The target was a putative quinol monooxygenase from Phenylobacterium sp., possibly a single domain of the protein. Its binding site was a largely helical surface bordered by a strand, and the binder was a nanobody of 115 residues. All structures and binding outcomes described here were computed rather than measured.

Target sequence: MLIVTGSVTARPDTFEALREAALAHTRRSRAEPGCLKHSVHVDCEDPLTLFFYEEWADRAALDAHFAVPESLDYMKIARDLAASGSKIRILPIIPRD

Starting nanobody: EVQLVESGGGLVQAGESLRLSCAASGSIDGYVAMGWYRQPPGKQREGVAAISSGGAAGYAESVKGRFAISKANAKNTVYLQMNSLRPEDTAVYYCKVVTWYRDYWGQGTQVTVSS

The predicted pose of the binder on its target:
């Protein structure tokens, strides 16, 4: 299983557009094979920052996600609307349970 | 700096096949996916197919079952095999490389399918 995290900070004038694009991306991604969780959250201490939390069954599922054209289009939309981006983290894990 | 060079476009009859190639030069460090977009006459550019750095392929619905994307063992070249071509596949086809920081585009190659 892989955990993927990342954040993006909008500009004040782009936050609503970025939030809408992020929600659409998250909802579409949940339907992908091997997507165990995909969620996006507003940072309580910085209301312009969106934080993504994702769980993927295996590397093949995550690789397929990066081959979805709509996911690649979201990456460009996010870069264009963001004031700053974050480091994307991909963390391979073995569930303890 | 990354430079992308497309080849393999041309004029063909409906039902025929073409194979597009895209060679990337320069350093592609940490790329996410490589793929093909097309711009039909008078229309916006649209995604056709992509292949992730891990080798997973994705397709637009309009081309599923007819087009196949692949990459060479050398990770700097991507191919688009286009079978059963239709007049509506007529477009300029662009190679794209997606990284975490930016996208790179080729100059495009014309594909024209006559009936």
């Amino acid at each position: 299983m892989l955990i993927v995290t990342g954040s993006v900070t909008a500009r004040p004038d782009t936050f609503e557009a970025l939030r809408e694009a992020a929600l659409a991306h998250t909802r579409r991604s949940r339907a992908e094979p091997g997507c165990l969780k995909h969620s996006v959250h507003v940072d309580c201490e910085d209301p312009l920052t969106l934080f993504f939390y994702e769980e993927w069954a295996d590397r093949a599922a995550l690789d397929a996600h990066f081959a979805v054209p709509e996911s690649l289009d979201y990456m460009k939309i996010a870069r264009d609307l963001a004031a700053s981006g974050s480091k994307i983290r991909i963390l391979p894990i073995i569930p303890r349970d | 700096e990354v430079q992308l060079v497309e080849s393999g476009g041309g004029l063909v009859q409906a039902g025929e096949s073409l194979r597009l190639s895209c060679a990337a030069s320069g350093s592609i460090d940490g790329y996410v996916a490589m793929g093909w977009y097309r711009q039909p006459p008078g229309k916006q550019r649209e995604g056709v197919a992509a292949i992730s750095s891990g080798g997973a392929a994705g397709y637009a619905e309009s081309v599923k079952g007819r087009f196949a994307i692949s990459k060479a063992n050398a990770k700097n070249t991507v191919y688009l095999q286009m079978n059963s071509l239709r007049p509506e596949d007529t477009a300029v086809y662009y190679c794209k490389v997606v990284t975490w920081y930016r996208d790179y585009w080729g100059q495009g190659t014309q594909v024209t399918v006559s009936s």

Residues were numbered sequentially along each chain, not by an antibody scheme. Initially, the nanobody's CDR2 lay against target D63 to A67, while CDR1 and CDR3 covered the hydrophobic target residues F66, L72, M75 and I88. Nanobody Y37 hydrogen-bonded to target D73, and nanobody D103 formed a salt bridge with target R79. Every mutation was made in the nanobody and compared with the reference, the best design up to that point.

## Design 1: K96R

K96R in CDR3 greatly increased predicted affinity. The lysine had only grazed target D73, whereas the arginine lay against target L72 and hydrogen-bonded to its backbone. Nanobody W105 also gained contact with target K76. Arginine's longer reach and additional donors probably outweighed the nearby positive charge of target R79. This design became the reference.

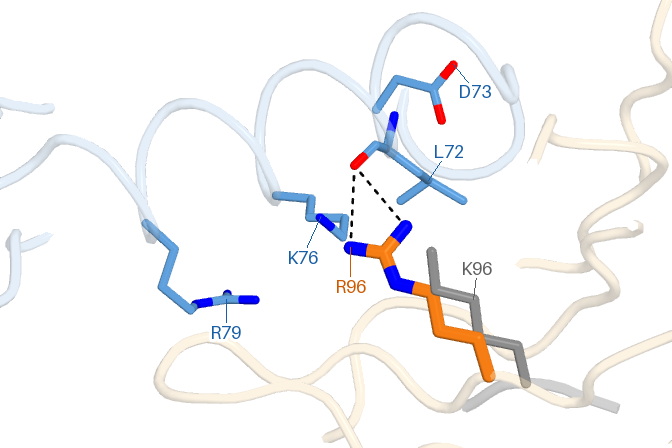
K96R beside target L72, D73, K76 and R79, with the old side chain gray, the new one orange and target residues blue. Throughout, dashed lines are the polar contacts of just the one model drawn; only those that persist from model to model count as bonds in the text.

## Design 2: A33N

With A33N in CDR1, predicted affinity fell sharply. The alanine had rested on target L72, and the variant could not be placed reliably on the target. A larger, polar side chain may have fitted poorly against the leucine. The reference was kept.

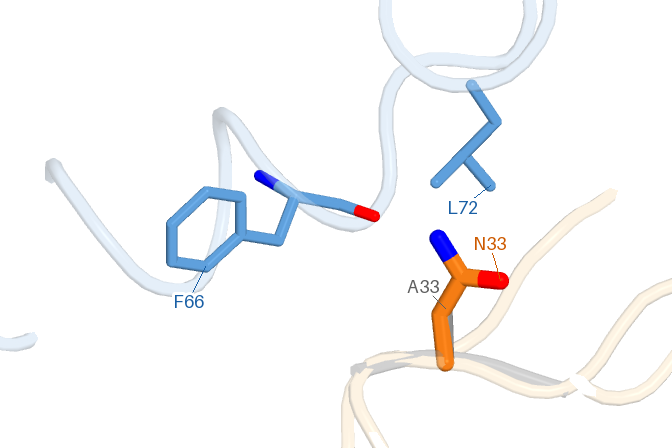
A33N overlaid on the reference pose, near target F66 and L72.

## Design 3: A50T

A50T in CDR2 caused a large decrease in predicted affinity and was discarded. Threonine touched target A67 as alanine had, and nanobody S52 gained contact with the same residue. These contacts did not explain the loss, although a branched side chain may have been too bulky here.

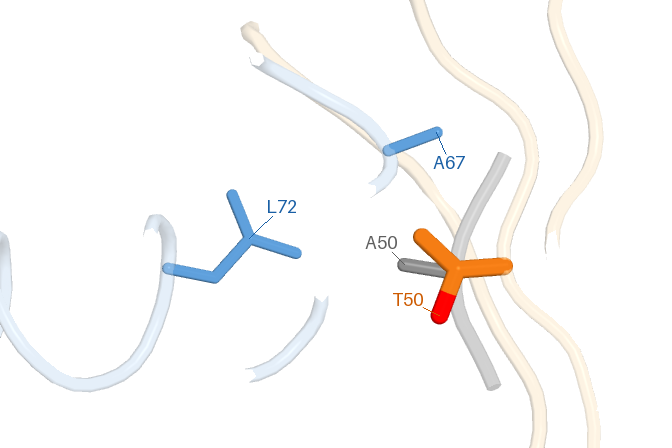
A50T with target A67 and L72.

## Design 4: S52Y and Y59E

Combining S52Y and Y59E in CDR2 lowered predicted affinity markedly. The serine had hydrogen-bonded to the backbone of target D63 and nestled against target F66, while nanobody Y59 only brushed target P69. No reliable complex emerged. Crowding by the new tyrosine was plausible, but the mutations were not separated, and neither was retained.

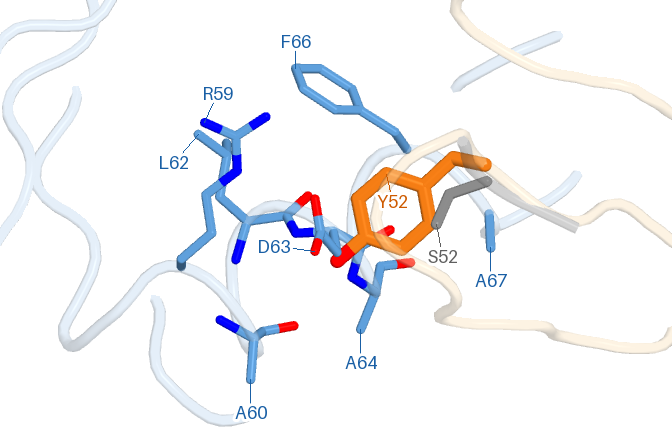
S52Y overlaid on the reference pose, near target residues including D63, F66 and A67.

## Design 5: V98F

Predicted affinity dropped steeply with V98F in CDR3. Valine had contacted target L72 and M75, but phenylalanine kept only L72. Nanobody R96 exchanged its interactions with L72 for a salt bridge to target D73 and contact with target K76, which nanobody W105 no longer reached. The ring apparently disturbed its neighbors, and valine was kept.

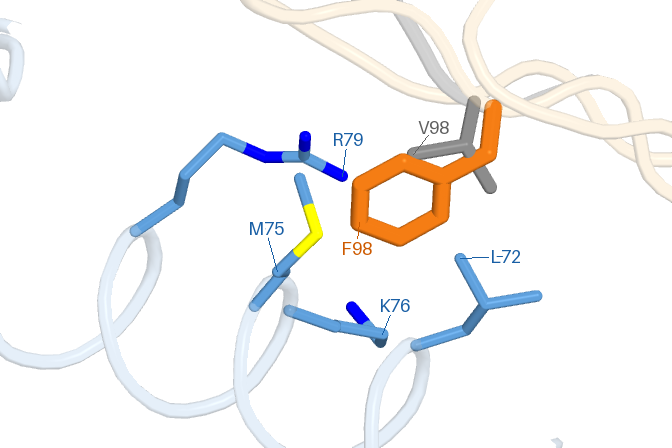
V98F with target L72, M75, K76 and R79.

## Design 6: A56H and Y101D

A56H in CDR2 and Y101D in CDR3 together increased predicted affinity. Histidine preserved the alanine's contacts with target D63 and A64, reached target A60, and donated a hydrogen bond to D63. Position 101 remained at the fringe of target R79, although the backbones of nanobody W100 and R102 gained hydrogen bonds to that arginine. Nanobody R96 and V98 packed less against target L72. The new polar interactions may have compensated, but neither mutation could be credited alone. Both entered the reference.

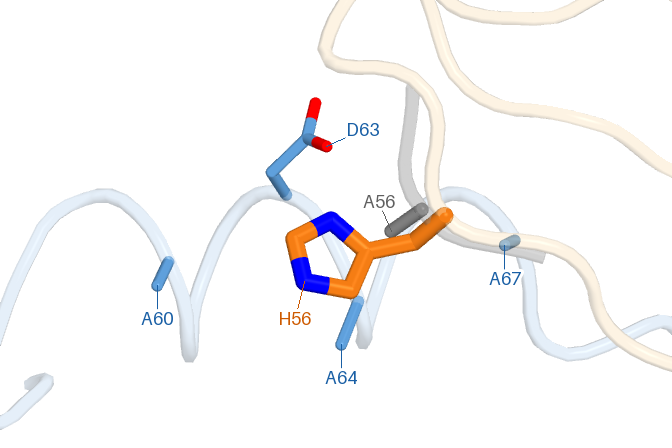
A56H with target A60, D63, A64 and A67.

## Design 7: S53E and W100V

Predicted affinity rose with S53E in CDR2 and W100V in CDR3. Tryptophan had contacted target F66, I88 and I90. Valine kept only I88 of these, retained the backbone hydrogen bond to target R79, and added a backbone-to-backbone bond with I88. The smaller residue may have let the loop approach the target strand. Nanobody Y37 and R96 also gained contact with target K76. Glutamate replaced a marginally engaged serine and put a like charge near target D63, so its benefit was unclear. Both mutations were carried forward.

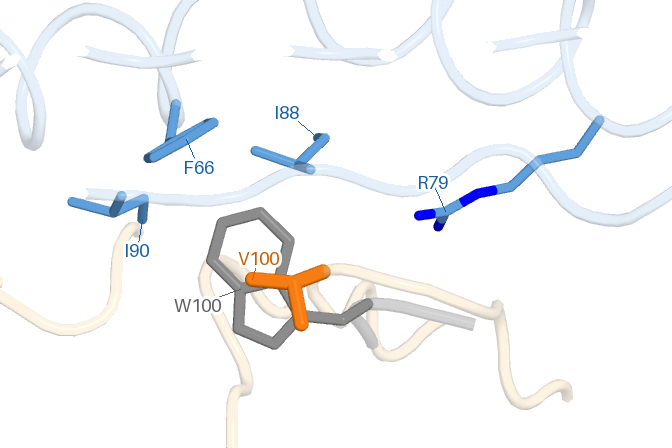
W100V with target F66, R79, I88 and I90.

## Design 8: G54A and R96P

G54A in CDR2 with R96P in CDR3 greatly decreased predicted affinity, and the pair was dropped. The glycine's backbone had hydrogen-bonded to target D63, and the arginine had engaged target L72 and K76. The variant had no dependable binding orientation. Proline could not supply arginine's hydrogen bond and may have distorted the loop's base, though its effect was not isolated.

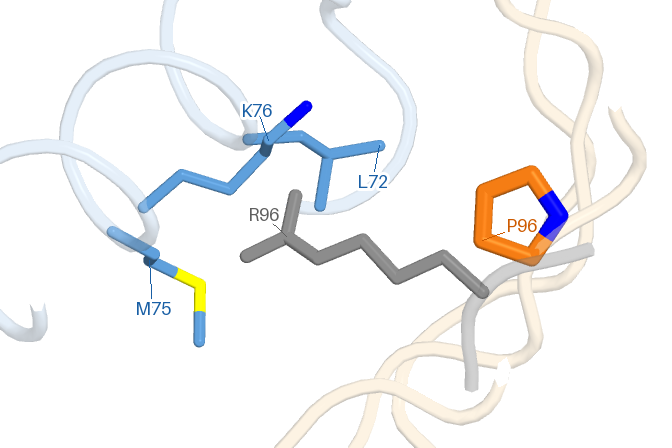
R96P with target L72, M75 and K76.

## Design 9: V98L and R102S

The CDR3 pair V98L and R102S gave much lower predicted affinity. In the reference, valine contacted target L72 and M75, whereas leucine reached only M75. Serine preserved the backbone hydrogen bond from position 102 to target R79, but nanobody Y37 and R96 lost their packing against target K76. Altered shape at position 98 may have contributed, as with phenylalanine. The reference stood.

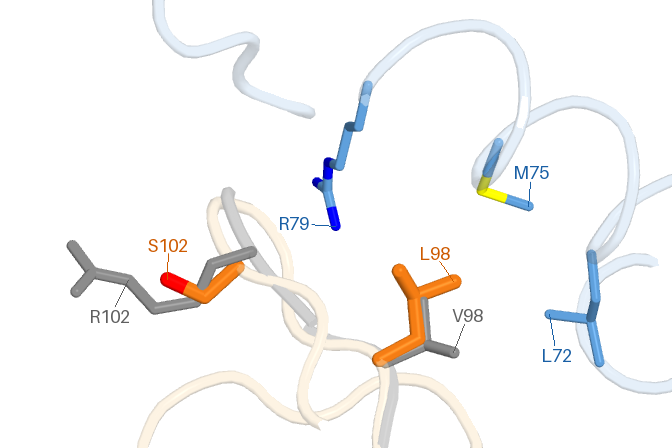
V98L and R102S with target L72, M75 and R79.

## Design 10: R96D and V100E

A large decrease in predicted affinity followed R96D and V100E in CDR3. Aspartate formed a salt bridge with target K76, as did nanobody D103, but the arginine's hydrogen bond to the target L72 backbone disappeared. Glutamate kept the valine's interactions with target R79 and I88. The lost bond or a charge beside hydrophobic I88 may have outweighed the new salt bridges. Neither mutation was adopted.

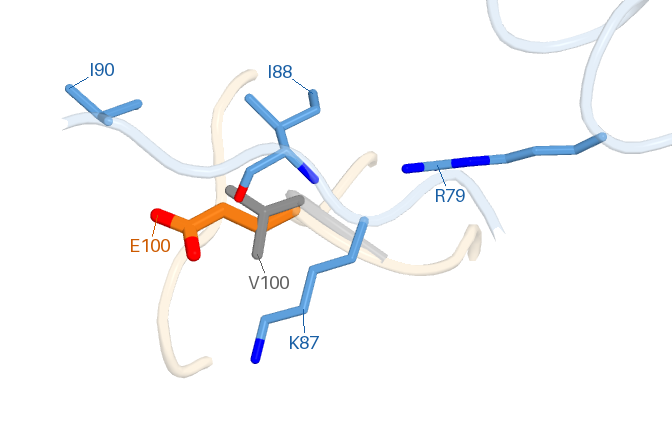
V100E with target R79, K87, I88 and I90.

## Design 11: G58A and R96K

G58A in CDR2, combined with the reversion R96K, strongly reduced predicted affinity. Glycine had skimmed target A67 and P69, and arginine had bonded to the target L72 backbone. The variant's placement was uncertain. The loss was consistent with arginine's advantage in design 1, although the added methyl at position 58 could also have mattered. The reference was unchanged.

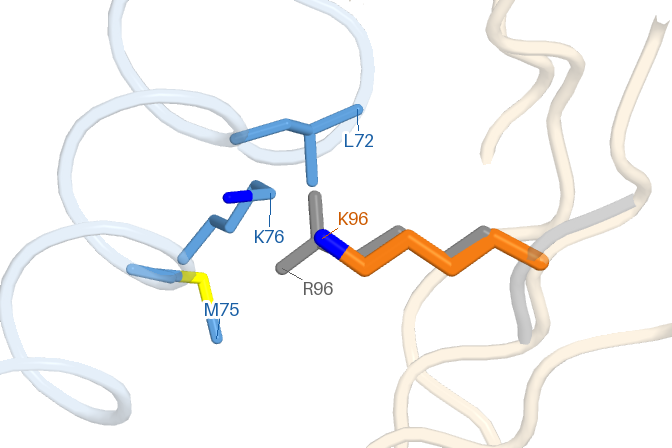
R96K overlaid on the reference pose, near target L72, M75 and K76.

## Design 12: S52T and V98I

S52T in CDR2 and V98I in CDR3 decreased predicted affinity. Threonine kept the serine's packing and its hydrogen bond to the target D63 side chain, but lost the bond to that residue's backbone. Isoleucine contacted target L72 and M75, like valine. Even one extra carbon may have been awkward at either position, and both mutations were set aside.

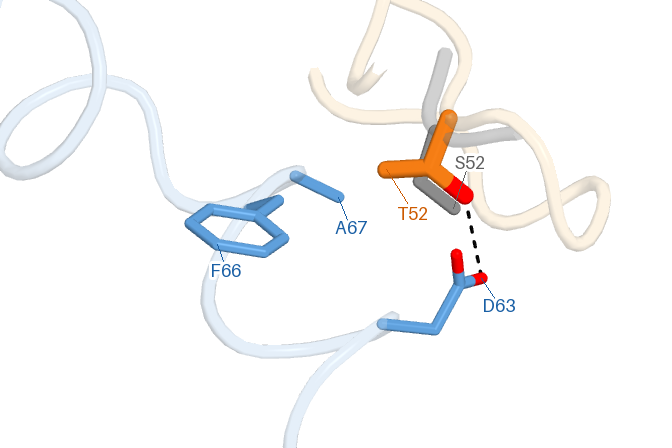
S52T with target D63, F66 and A67.

## Design 13: G58K

After G58K in CDR2, predicted affinity was far lower. Lysine pressed against target A67 and P69, which glycine had scarcely reached. Meanwhile, nanobody A33 lost target L72, and nanobody Y37 lost target D73 and K76. The added bulk probably displaced the neighboring interface, so glycine was retained.

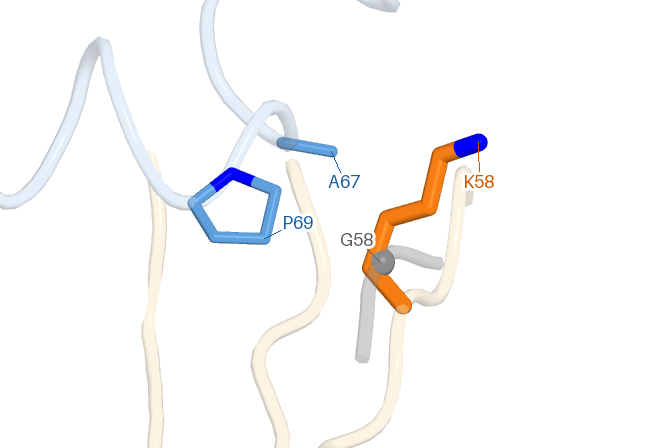
G58K with target A67 and P69.

## Design 14: A50M and V100Q

Introducing A50M in CDR2 and V100Q in CDR3 produced a steep fall in predicted affinity. Alanine had lightly touched target A67 and L72, while valine had engaged target R79 and I88. No convincing complex was obtained. Limited room at position 50 would also fit the A50T result, but glutamine's role was unresolved. Neither was kept.

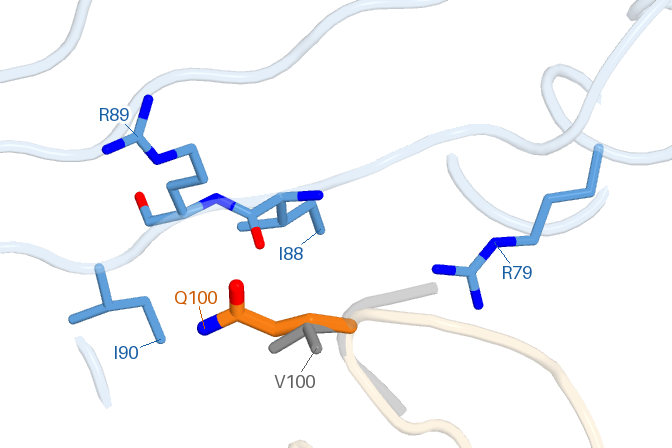
V100Q overlaid on the reference pose, near target R79, I88, R89 and I90.

## Design 15: G54Q and V100L

G54Q in CDR2 and V100L in CDR3 left predicted affinity essentially unchanged. Both preserved their backbone hydrogen bonds, with glutamine adding packing against target D63 and leucine against target I90. However, nanobody S52 lost its bond to the D63 backbone and its contacts with target F66 and A67. Gains and losses may have balanced, and the reference remained.

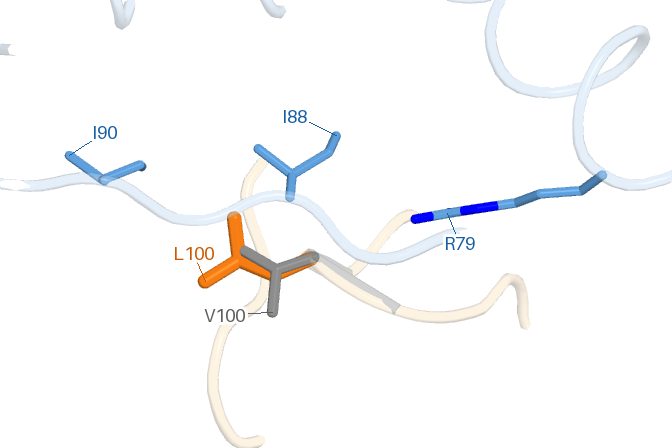
V100L with target R79, I88 and I90.

## Design 16: Y31L

Y31L in CDR1 made little difference to predicted affinity. Neither side chain contacted the target consistently, which probably explained the tolerance. The mutation was not carried forward.

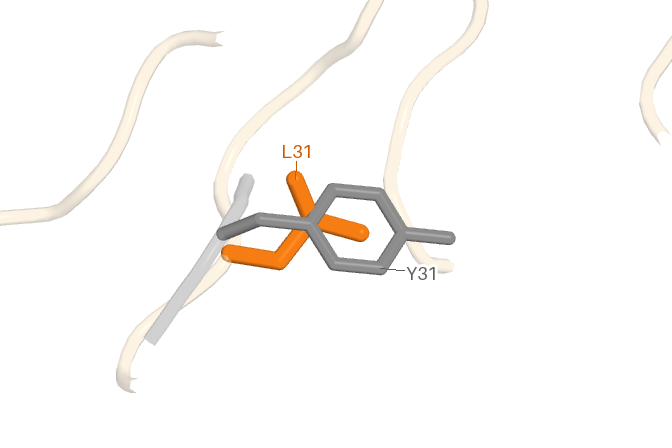
Y31L, with no target residue close enough to be drawn.

## Final design and interface preferences

Design 7 was the best overall, carrying S53E, A56H, R96R's arginine from K96R, W100V and Y101D. Its modelled interface was confident, and its predicted affinity was far above that of the starting nanobody.

Final nanobody: EVQLVESGGGLVQAGESLRLSCAASGSIDGYVAMGWYRQPPGKQREGVAAISEGGHAGYAESVKGRFAISKANAKNTVYLQMNSLRPEDTAVYYCRVVTVDRDYWGQGTQVTVSS

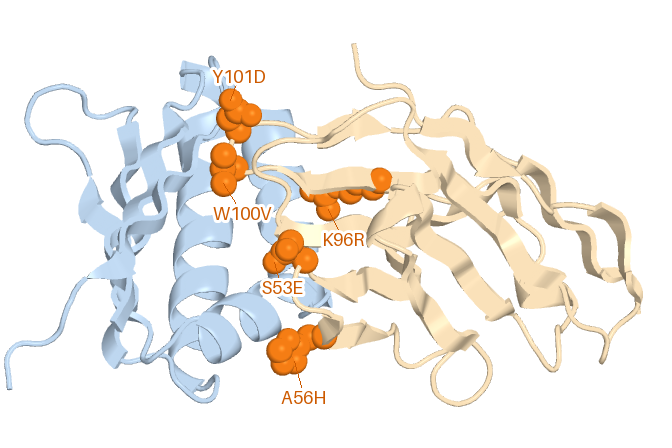
The final complex, with the target pale blue, the nanobody pale orange and side chains differing from the start as orange spheres.

The predictions favored arginine at nanobody position 96, bonding to the target L72 backbone, and compact valine at 98, against target L72 and M75. At 100, an aliphatic residue accompanied backbone pairing with target I88, while the surrounding CDR3 backbone and D103 held target R79. Nanobody S52 and H56 supplied hydrogen bonds to target D63, and nanobody Y37 bonded to target D73.

The predictions disfavored enlarging nanobody A33, A50 or G58, and every design that replaced S52, R96 or V98 in the reference fared worse, though often alongside another mutation. Overall, they favored small side chains where the surfaces met closely and well-placed hydrogen bonds, since extra bulk or salt bridges alone did not ensure higher predicted affinity.